# Designing a minibinder for a DUF2283 protein

How can a pair of helices cover a surface that is both oily and charged? The site on this DUF2283 domain-containing protein from Bacillota spans strands and loops, mixing aromatic and aliphatic side chains with acidic and basic ones. A binder must bury nonpolar surface without stranding the polar groups beside it.

Target sequence: MFVQNLQGNIKYSYDYDHDVLYIYFGEPKVSYDDEAAPGVFIRFSEEDDVITGVVIMDYKKRDVDAVTKHIPIHINFHSINEQLH

Starting binder, 94 residues: QTRLEQLQQQLRALQQDFSGQFGDFRIAYYDMRQPEIKLEAAEAAGDLELAGVNRERLAAPLAEFRRYARIYSRITNDFVARSFPLDQQIAAAQ

Predicted structure:
Amino acid sequence: MFVQNLQGNIKYSYDYDHDVLYIYFGEPKVSYDDEAAPGVFIRFSEEDDVITGVVIMDYKKRDVDAVTKHIPIHINFHSINEQLH
Amino acid sequence: QTRLEQLQQQLRALQQDFSGQFGDFRIAYYDMRQPEIKLEAAEAAGDLELAGVNRERLAAPLAEFRRYARIYSRITNDFVARSFPLDQQIAAAQ
Repeated sequence: MFVQNLQGNIKYSYDYDHDVLYIYFGEPKVSYDDEAAPGVFIRFSEEDDVITGVVIMDYKKRDVDAVTKHIPIHINFHSINEQLH
Repeated sequence: QTRLEQLQQQLRALQQDFSGQFGDFRIAYYDMRQPEIKLEAAEAAGDLELAGVNRERLAAPLAEFRRYARIYSRITNDFVARSFPLDQQIAAAQ
């Protein structure tokens, strides 16, 4: 169901049943979600508004270069996609 | 072996429960997105009648999605908090 990888402080998990990619940064923090683009949600810490994660719905249907424009940090989606296959 | 298998089983159970709850959120999201996409397309085409129709159709699903999205953030917080220590323990046991 989920595939996870830990590289540096970035963890990602992919839900094959729903085609959702979850990306988490650092230790868990109580967070809220903001939709930066349709189906692309950025998680922010309620305490200090630091980015804590990204959630991407319909992930395999997306052009990763287009998604990158909405995410304020660098994520190597090509590397992630290689591990999901 | 047995400890690792128990940790993996616990993580799978958390993931499955979260995936089910996310499924409910996903339904609410797509119910909202269907008229929203049609509204955006109608506005881009300058079709004011079709834009008006889809704006009306969007109102209820959008309100429901916003209500659900607030609940989902709390569910996601719980999942991340519970799964993180299991992830670390599994990595250490491998």

All structures and outcomes here are computer predictions, not measurements. Each trial mutates the binder and compares it with the parent sequence, the best design so far.

## Histidine in place of Phe84

What does a polar ring do on the binder's second helix?

Prediction: The modelled interface improves. Phe84 lies against target Glu27 and Pro28. Histidine keeps the proline contact and hydrogen-bonds to the glutamate, which probably suits this partly charged loop, although binder Arg26 loses its salt bridge to target Asp58. His84 is carried forward.

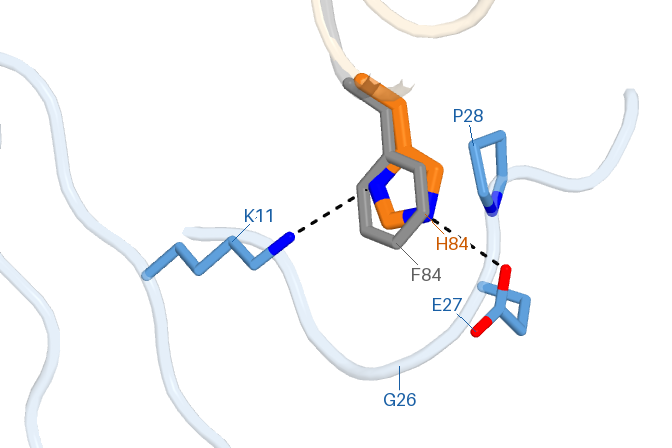
Histidine (orange) in place of Phe84 (gray), with target residues, including Glu27 and Pro28, in blue. These views use one predicted model apiece and draw its polar contacts as dashes; the text counts only contacts that most of the models share.

## Valine in place of Ser19

How does a small, branched hydrocarbon fare on the first helix?

Prediction: It underperforms in silico. Ser19 hydrogen-bonds to target Asp15 and His18 and touches target Phe2. Valine keeps only the Phe2 contact, and the missing hydroxyl likely outweighs contacts gained elsewhere. Serine stays.

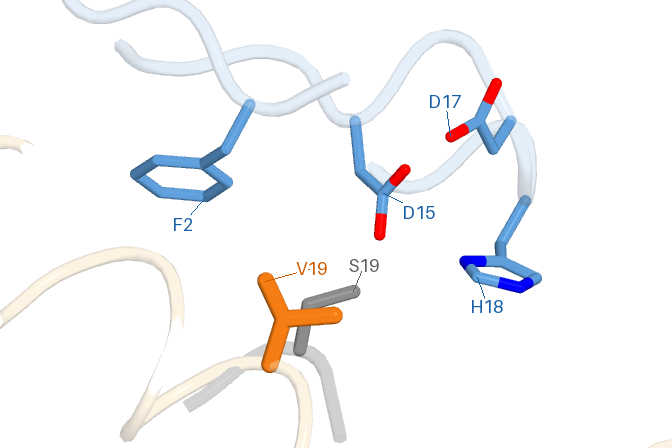
Valine in place of Ser19, with target Phe2, Asp15 and His18.

## Phenylalanine in place of Tyr29

What follows when this first-helix ring loses its hydroxyl?

Prediction: The mutation is expected to be helpful. Both rings rest on target Pro38, Gly39 and Met57, while tyrosine's hydrogen bond to target Arg62 disappears. This largely nonpolar patch may favor a plain ring, though the contacts alone do not explain the gain. Phe29 joins the parent sequence.

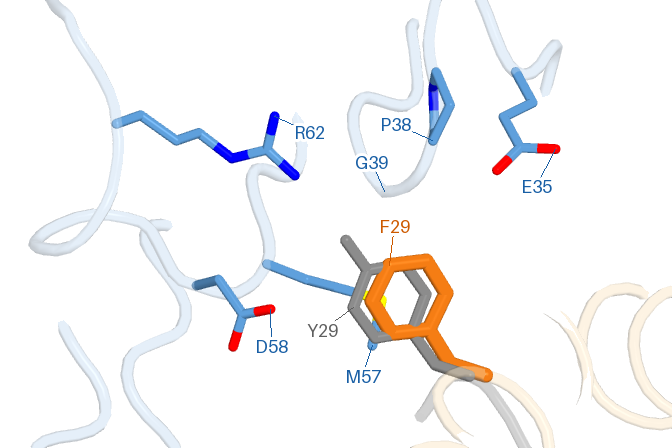
Phenylalanine in place of Tyr29, with target Pro38, Gly39, Met57 and Arg62.

## Leucine in place of Phe65

Can an aliphatic side chain stand in for this second-helix ring?

Prediction: The modelled interface deteriorates sharply. Phe65 meets target Glu35 and Phe41, whereas leucine only grazes Glu35. Binder Tyr72 and Ser73 also lose hydrogen bonds. The ring's reach and flat face seem necessary, and it is retained.

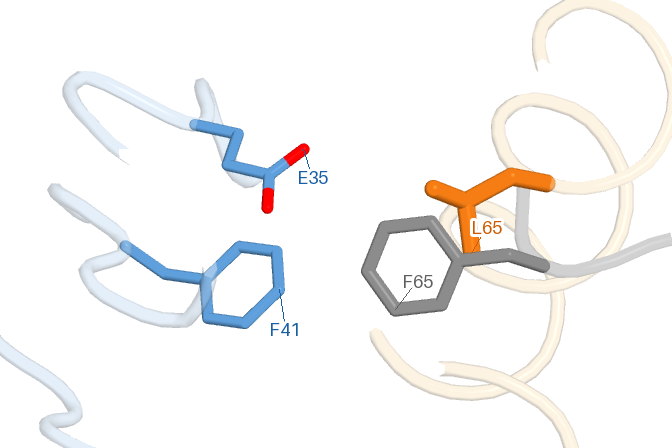
Leucine in place of Phe65, with target Glu35 and Phe41.

## Leucine in place of Ser19

What does a longer hydrocarbon do here?

Prediction: It underperforms badly in silico. The model no longer places the binder reliably, so no new contacts can be read. Leucine cannot supply serine's hydrogen bonds to target Asp15 and His18, a plausible contributor. The parent sequence stands.

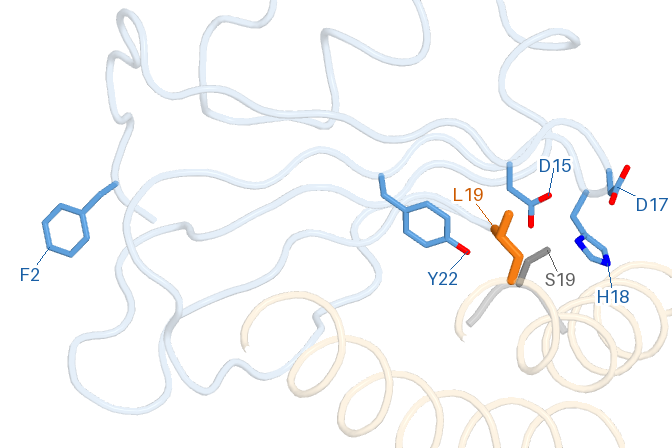
Leucine in place of Ser19, with target Asp15 and His18.

## Glutamate in place of Phe18

How does an acid fare at this first-helix position?

Prediction: The mutation is predicted to be very harmful. Phe18 leans on target Tyr22, while glutamate merely brushes Tyr22 and Tyr24. Binder Phe22, a turn away, also loses target His18, Val20 and Met57, suggesting that the two binder rings work together. Phe18 remains.

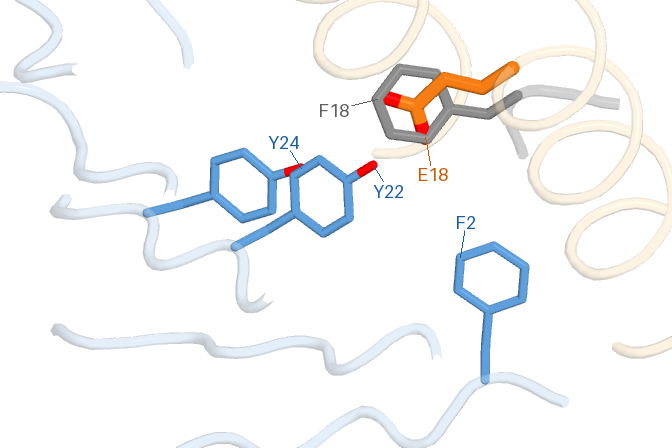
Glutamate in place of Phe18, with target Tyr22 and Tyr24.

## Phenylalanine in place of Ser19

And what about an aromatic ring at position 19?

Prediction: The modelled interface deteriorates. The ring reaches target Met1, Tyr14, Asp15 and Tyr22 but gives up serine's hydrogen bonds. Bulk alone cannot explain this position, since the smaller leucine fares worse; the shared defect appears to be the absent hydroxyl. Ser19 is kept.

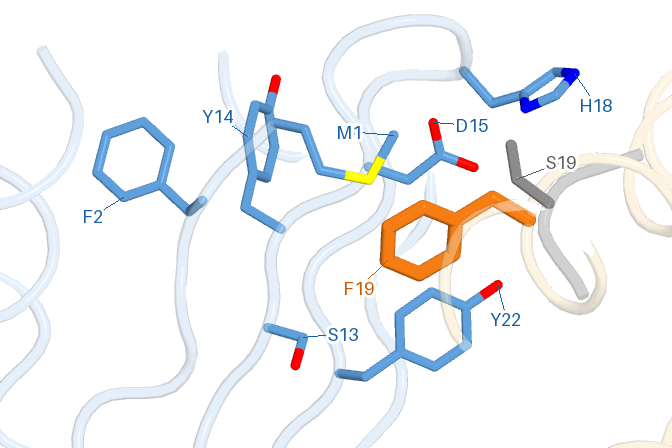
Phenylalanine in place of Ser19, with target Met1, Tyr14, Asp15, His18 and Tyr22.

## Asparagine in place of Tyr72

What happens when a short amide replaces this second-helix ring?

Prediction: The mutation is expected to be harmless, with about the same outcome as the parent sequence. Tyr72 touches and hydrogen-bonds to target Tyr22, while asparagine finds no lasting partner. Those contacts seem dispensable here, but without a gain, tyrosine stays.

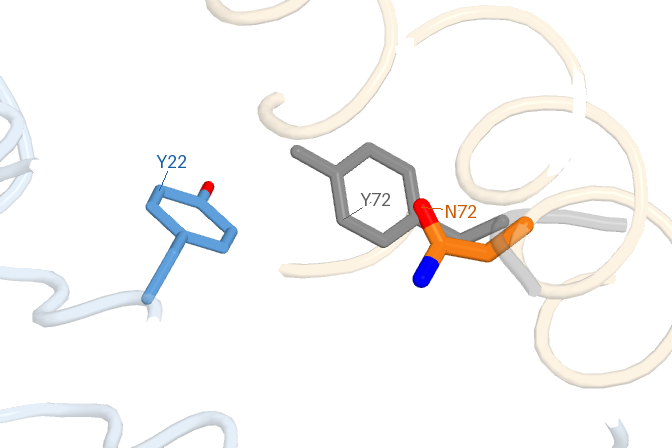
Asparagine in place of Tyr72, with target Tyr22.

## Isoleucine in place of Phe22

Does the shape of this first-helix hydrophobe matter?

Prediction: Isoleucine underperforms severely in silico. Phe22 spans target His18, Val20 and Met57; isoleucine leaves them and only skims target Tyr22. Binder Tyr72 and Ser73 lose hydrogen bonds too. A shorter, branched chain probably cannot fill the ring's space, and the mutation is dropped.

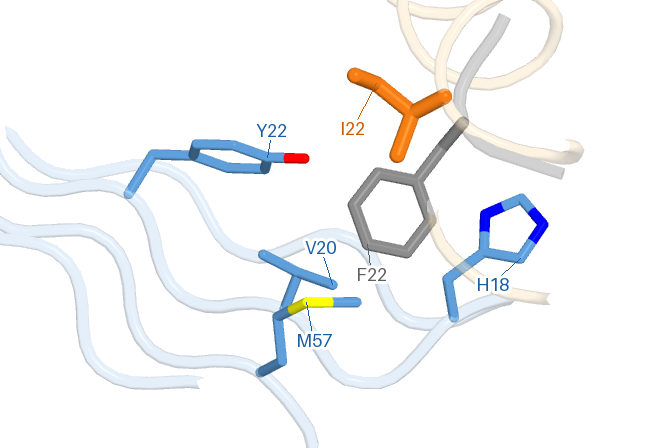
Isoleucine in place of Phe22, with target His18, Val20, Tyr22 and Met57.

## Leucine in place of Glu40

What does removing a charge at the interface's margin do?

Prediction: It is predicted to be harmful. Glu40, on the first helix, has only a glancing contact with target Pro38, and leucine makes no stable one. Binder Phe65 loses target Glu35, but these shifts offer no clear explanation. Glutamate remains.

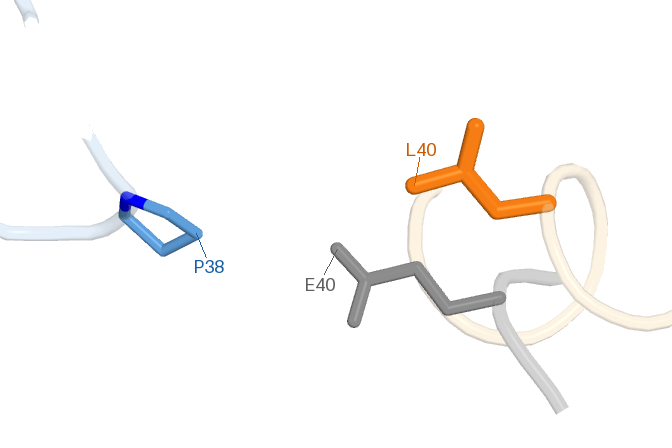
Leucine in place of Glu40, with target Pro38.

## Arginine in place of Phe25

How does a long, basic side chain compare with this first-helix ring?

Prediction: The modelled interface deteriorates greatly. Arginine touches target Phe41 and Met57 just as Phe25 does, while binder Phe65 loses target Glu35. The likely cost is burying a charge against nonpolar partners, so the same neighbors need not mean the same fit. Phe25 stays.

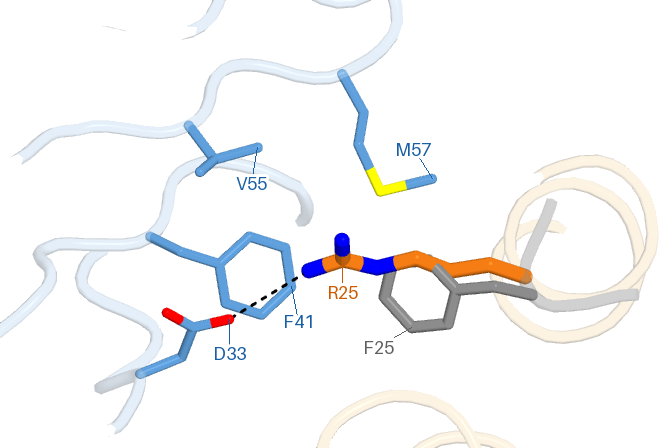
Arginine in place of Phe25, with target Phe41 and Met57.

## Aspartate in place of Phe18

What does a shorter acid do at position 18?

Prediction: It underperforms heavily in silico. Aspartate scarcely reaches target Tyr22, and binder Phe22 again loses target His18, Val20 and Met57. Neither acid seems able to replace the ring's nonpolar surface. The parent sequence is unchanged.

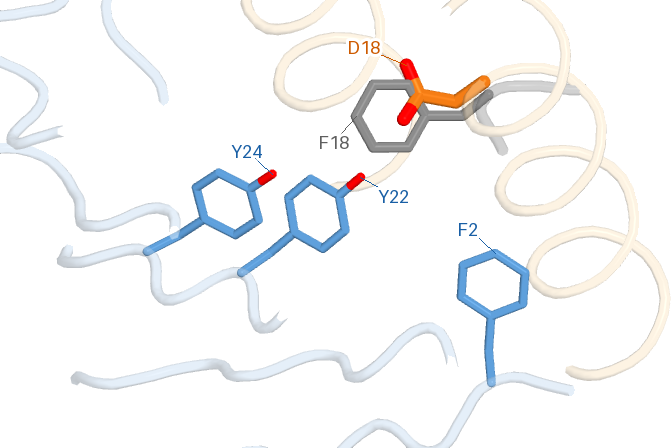
Aspartate in place of Phe18, with target Tyr22 and Tyr24.

## Aspartate in place of Phe29

How does position 29 respond to a negative charge?

Prediction: The mutation is expected to be highly harmful. Aspartate keeps target Met57, loses Pro38 and Gly39, and sits near the target's similarly charged Glu35. Binder Arg33 also leaves that proline. Repulsion and lost packing probably combine, and Phe29 is retained.

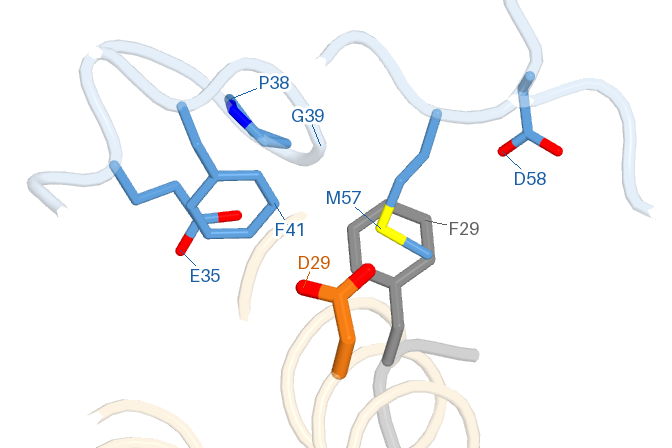
Aspartate in place of Phe29, with target Glu35, Pro38, Gly39 and Met57.

## Asparagine in place of Thr76

What comes of trading a hydroxyl for an amide on the second helix?

Prediction: Asparagine outperforms threonine in silico. It preserves the contact with target Arg43 and adds a hydrogen bond to target Tyr24. Binder Ser73 also gains hydrogen bonds to that arginine, through backbone and side chain. The amide's longer reach plausibly completes a polar network. Asn76 enters the parent sequence.

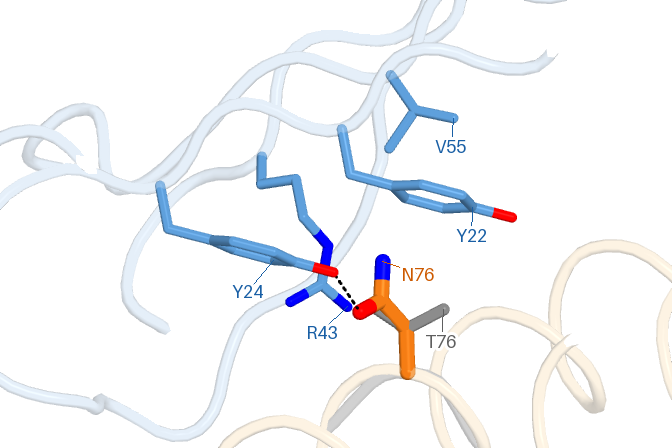
Asparagine in place of Thr76, with target Tyr24 and Arg43.

## Alanine in place of Asn77

What happens when the neighboring amide becomes a methyl group?

Prediction: The modelled interface deteriorates drastically, leaving no trustworthy binding arrangement. Asn77 nestles against target Val30 and Ser31 and hydrogen-bonds to the Ser31 backbone and Arg43. Alanine's side chain cannot make such bonds, which suggests that they help position the helix. Asn77 stays.

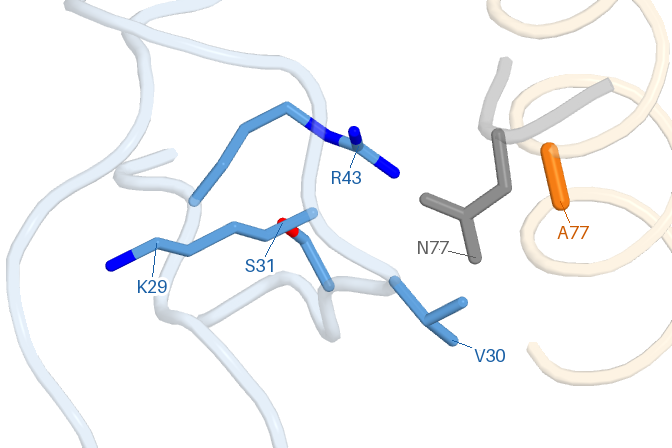
Alanine in place of Asn77, overlaid on the parent sequence's pose, with target Val30, Ser31 and Arg43.

## Phenylalanine in place of Tyr72

How does this ring behave without its hydroxyl?

Prediction: The mutation is predicted to be very harmful. The ring leaves target Tyr22 for target Asp33, and binder Ser73 loses a hydrogen bond to target Arg43. Losing Tyr22 is an insufficient explanation, since asparagine does so harmlessly in an earlier parent sequence. Perhaps a nonpolar ring beside Asp33 disturbs the polar network. Tyr72 remains.

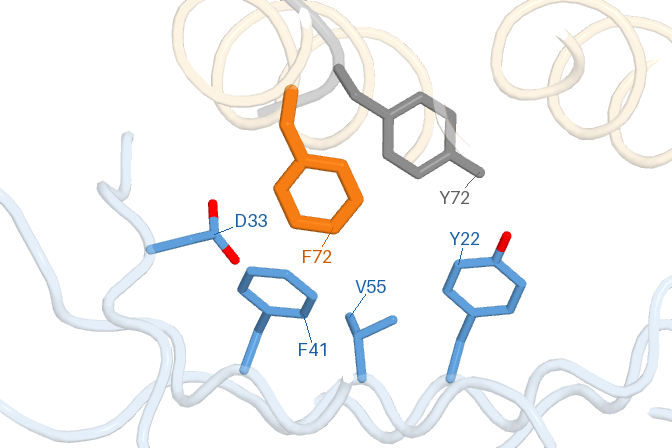
Phenylalanine in place of Tyr72, with target Tyr22 and Asp33.

## Lysine in place of Phe22

Can a flexible, charged chain occupy this ring's position?

Prediction: Lysine underperforms by a wide margin in silico. Like isoleucine, it abandons target His18, Val20 and Met57 and hardly meets target Tyr22. Binder Tyr72 and Ser73 again lose hydrogen bonds. Both mutations point to a need for the broad ring, which is kept.

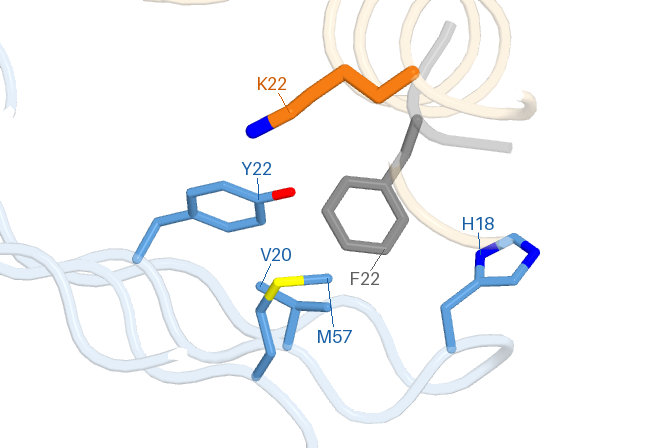
Lysine in place of Phe22, with target His18, Val20, Tyr22 and Met57.

## Isoleucine in place of Ser83

What does added nonpolar bulk do late in the second helix?

Prediction: The modelled interface deteriorates. Neither side chain touches the target consistently, and binder Arg26 and Tyr30 actually gain contacts, so the contacts leave this result unexplained. Serine stays.

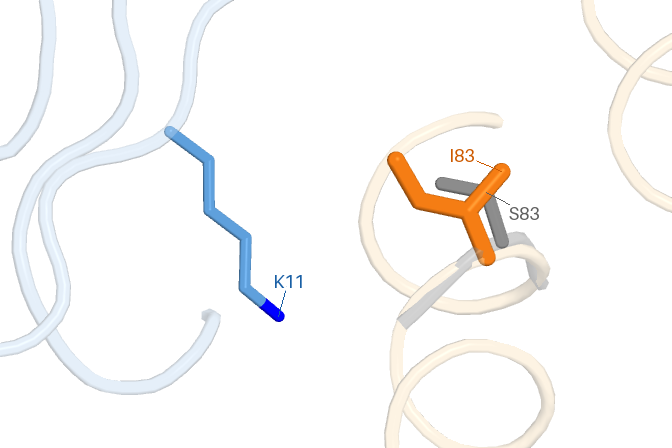
Isoleucine in place of Ser83, with target Lys11.

## Tyrosine in place of Phe18

What if position 18 keeps its ring and gains a hydroxyl?

Prediction: The mutation is expected to be strongly harmful. Tyrosine loses Phe18's contact with target Tyr22 and settles on no other partner. Binder Tyr72 also stops packing there, and Ser73 loses a hydrogen bond to target Arg43. Together with the acids, this suggests that the position needs a nonpolar side chain. Phe18 is retained.

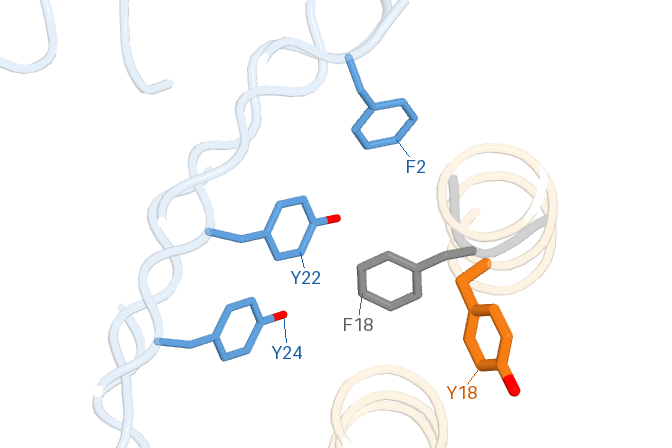
Tyrosine in place of Phe18, with target Phe2, Tyr22 and Tyr24.

## What this target wants

The best design carries histidine in place of Phe84, phenylalanine in place of Tyr29 and asparagine in place of Thr76. It far outperforms the starting binder in silico, with a confidently predicted interface.

Final sequence: QTRLEQLQQQLRALQQDFSGQFGDFRIAFYDMRQPEIKLEAAEAAGDLELAGVNRERLAAPLAEFRRYARIYSRINNDFVARSHPLDQQIAAAQ

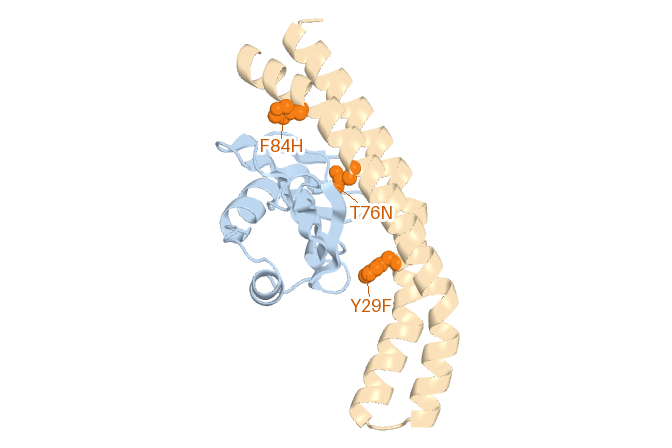
The final complex, with the target pale blue, the binder pale orange and the mutated side chains as orange spheres.

The predictions favor phenylalanines at binder positions 18, 22, 25, 29 and 65, together covering target Val20, Tyr22, Pro38, Phe41 and Met57. Around them, they favor well-placed polar groups: binder Ser19 for target Asp15 and His18, Asn76 for Tyr24, Ser73 and Asn77 for Arg43, and His84 for Glu27. Binder Val80 against target Tyr24 and Pro28, and Asp87 paired with target Lys11, persist but are untested.

They argue against charges at binder positions 18, 22, 25 and 29, aliphatic substitutes at 22 and 65, and ring hydroxyls at 18 and 29. They also disfavor the nonpolar replacements tried at 19, 72 and 77, and even at the peripheral positions 40 and 83.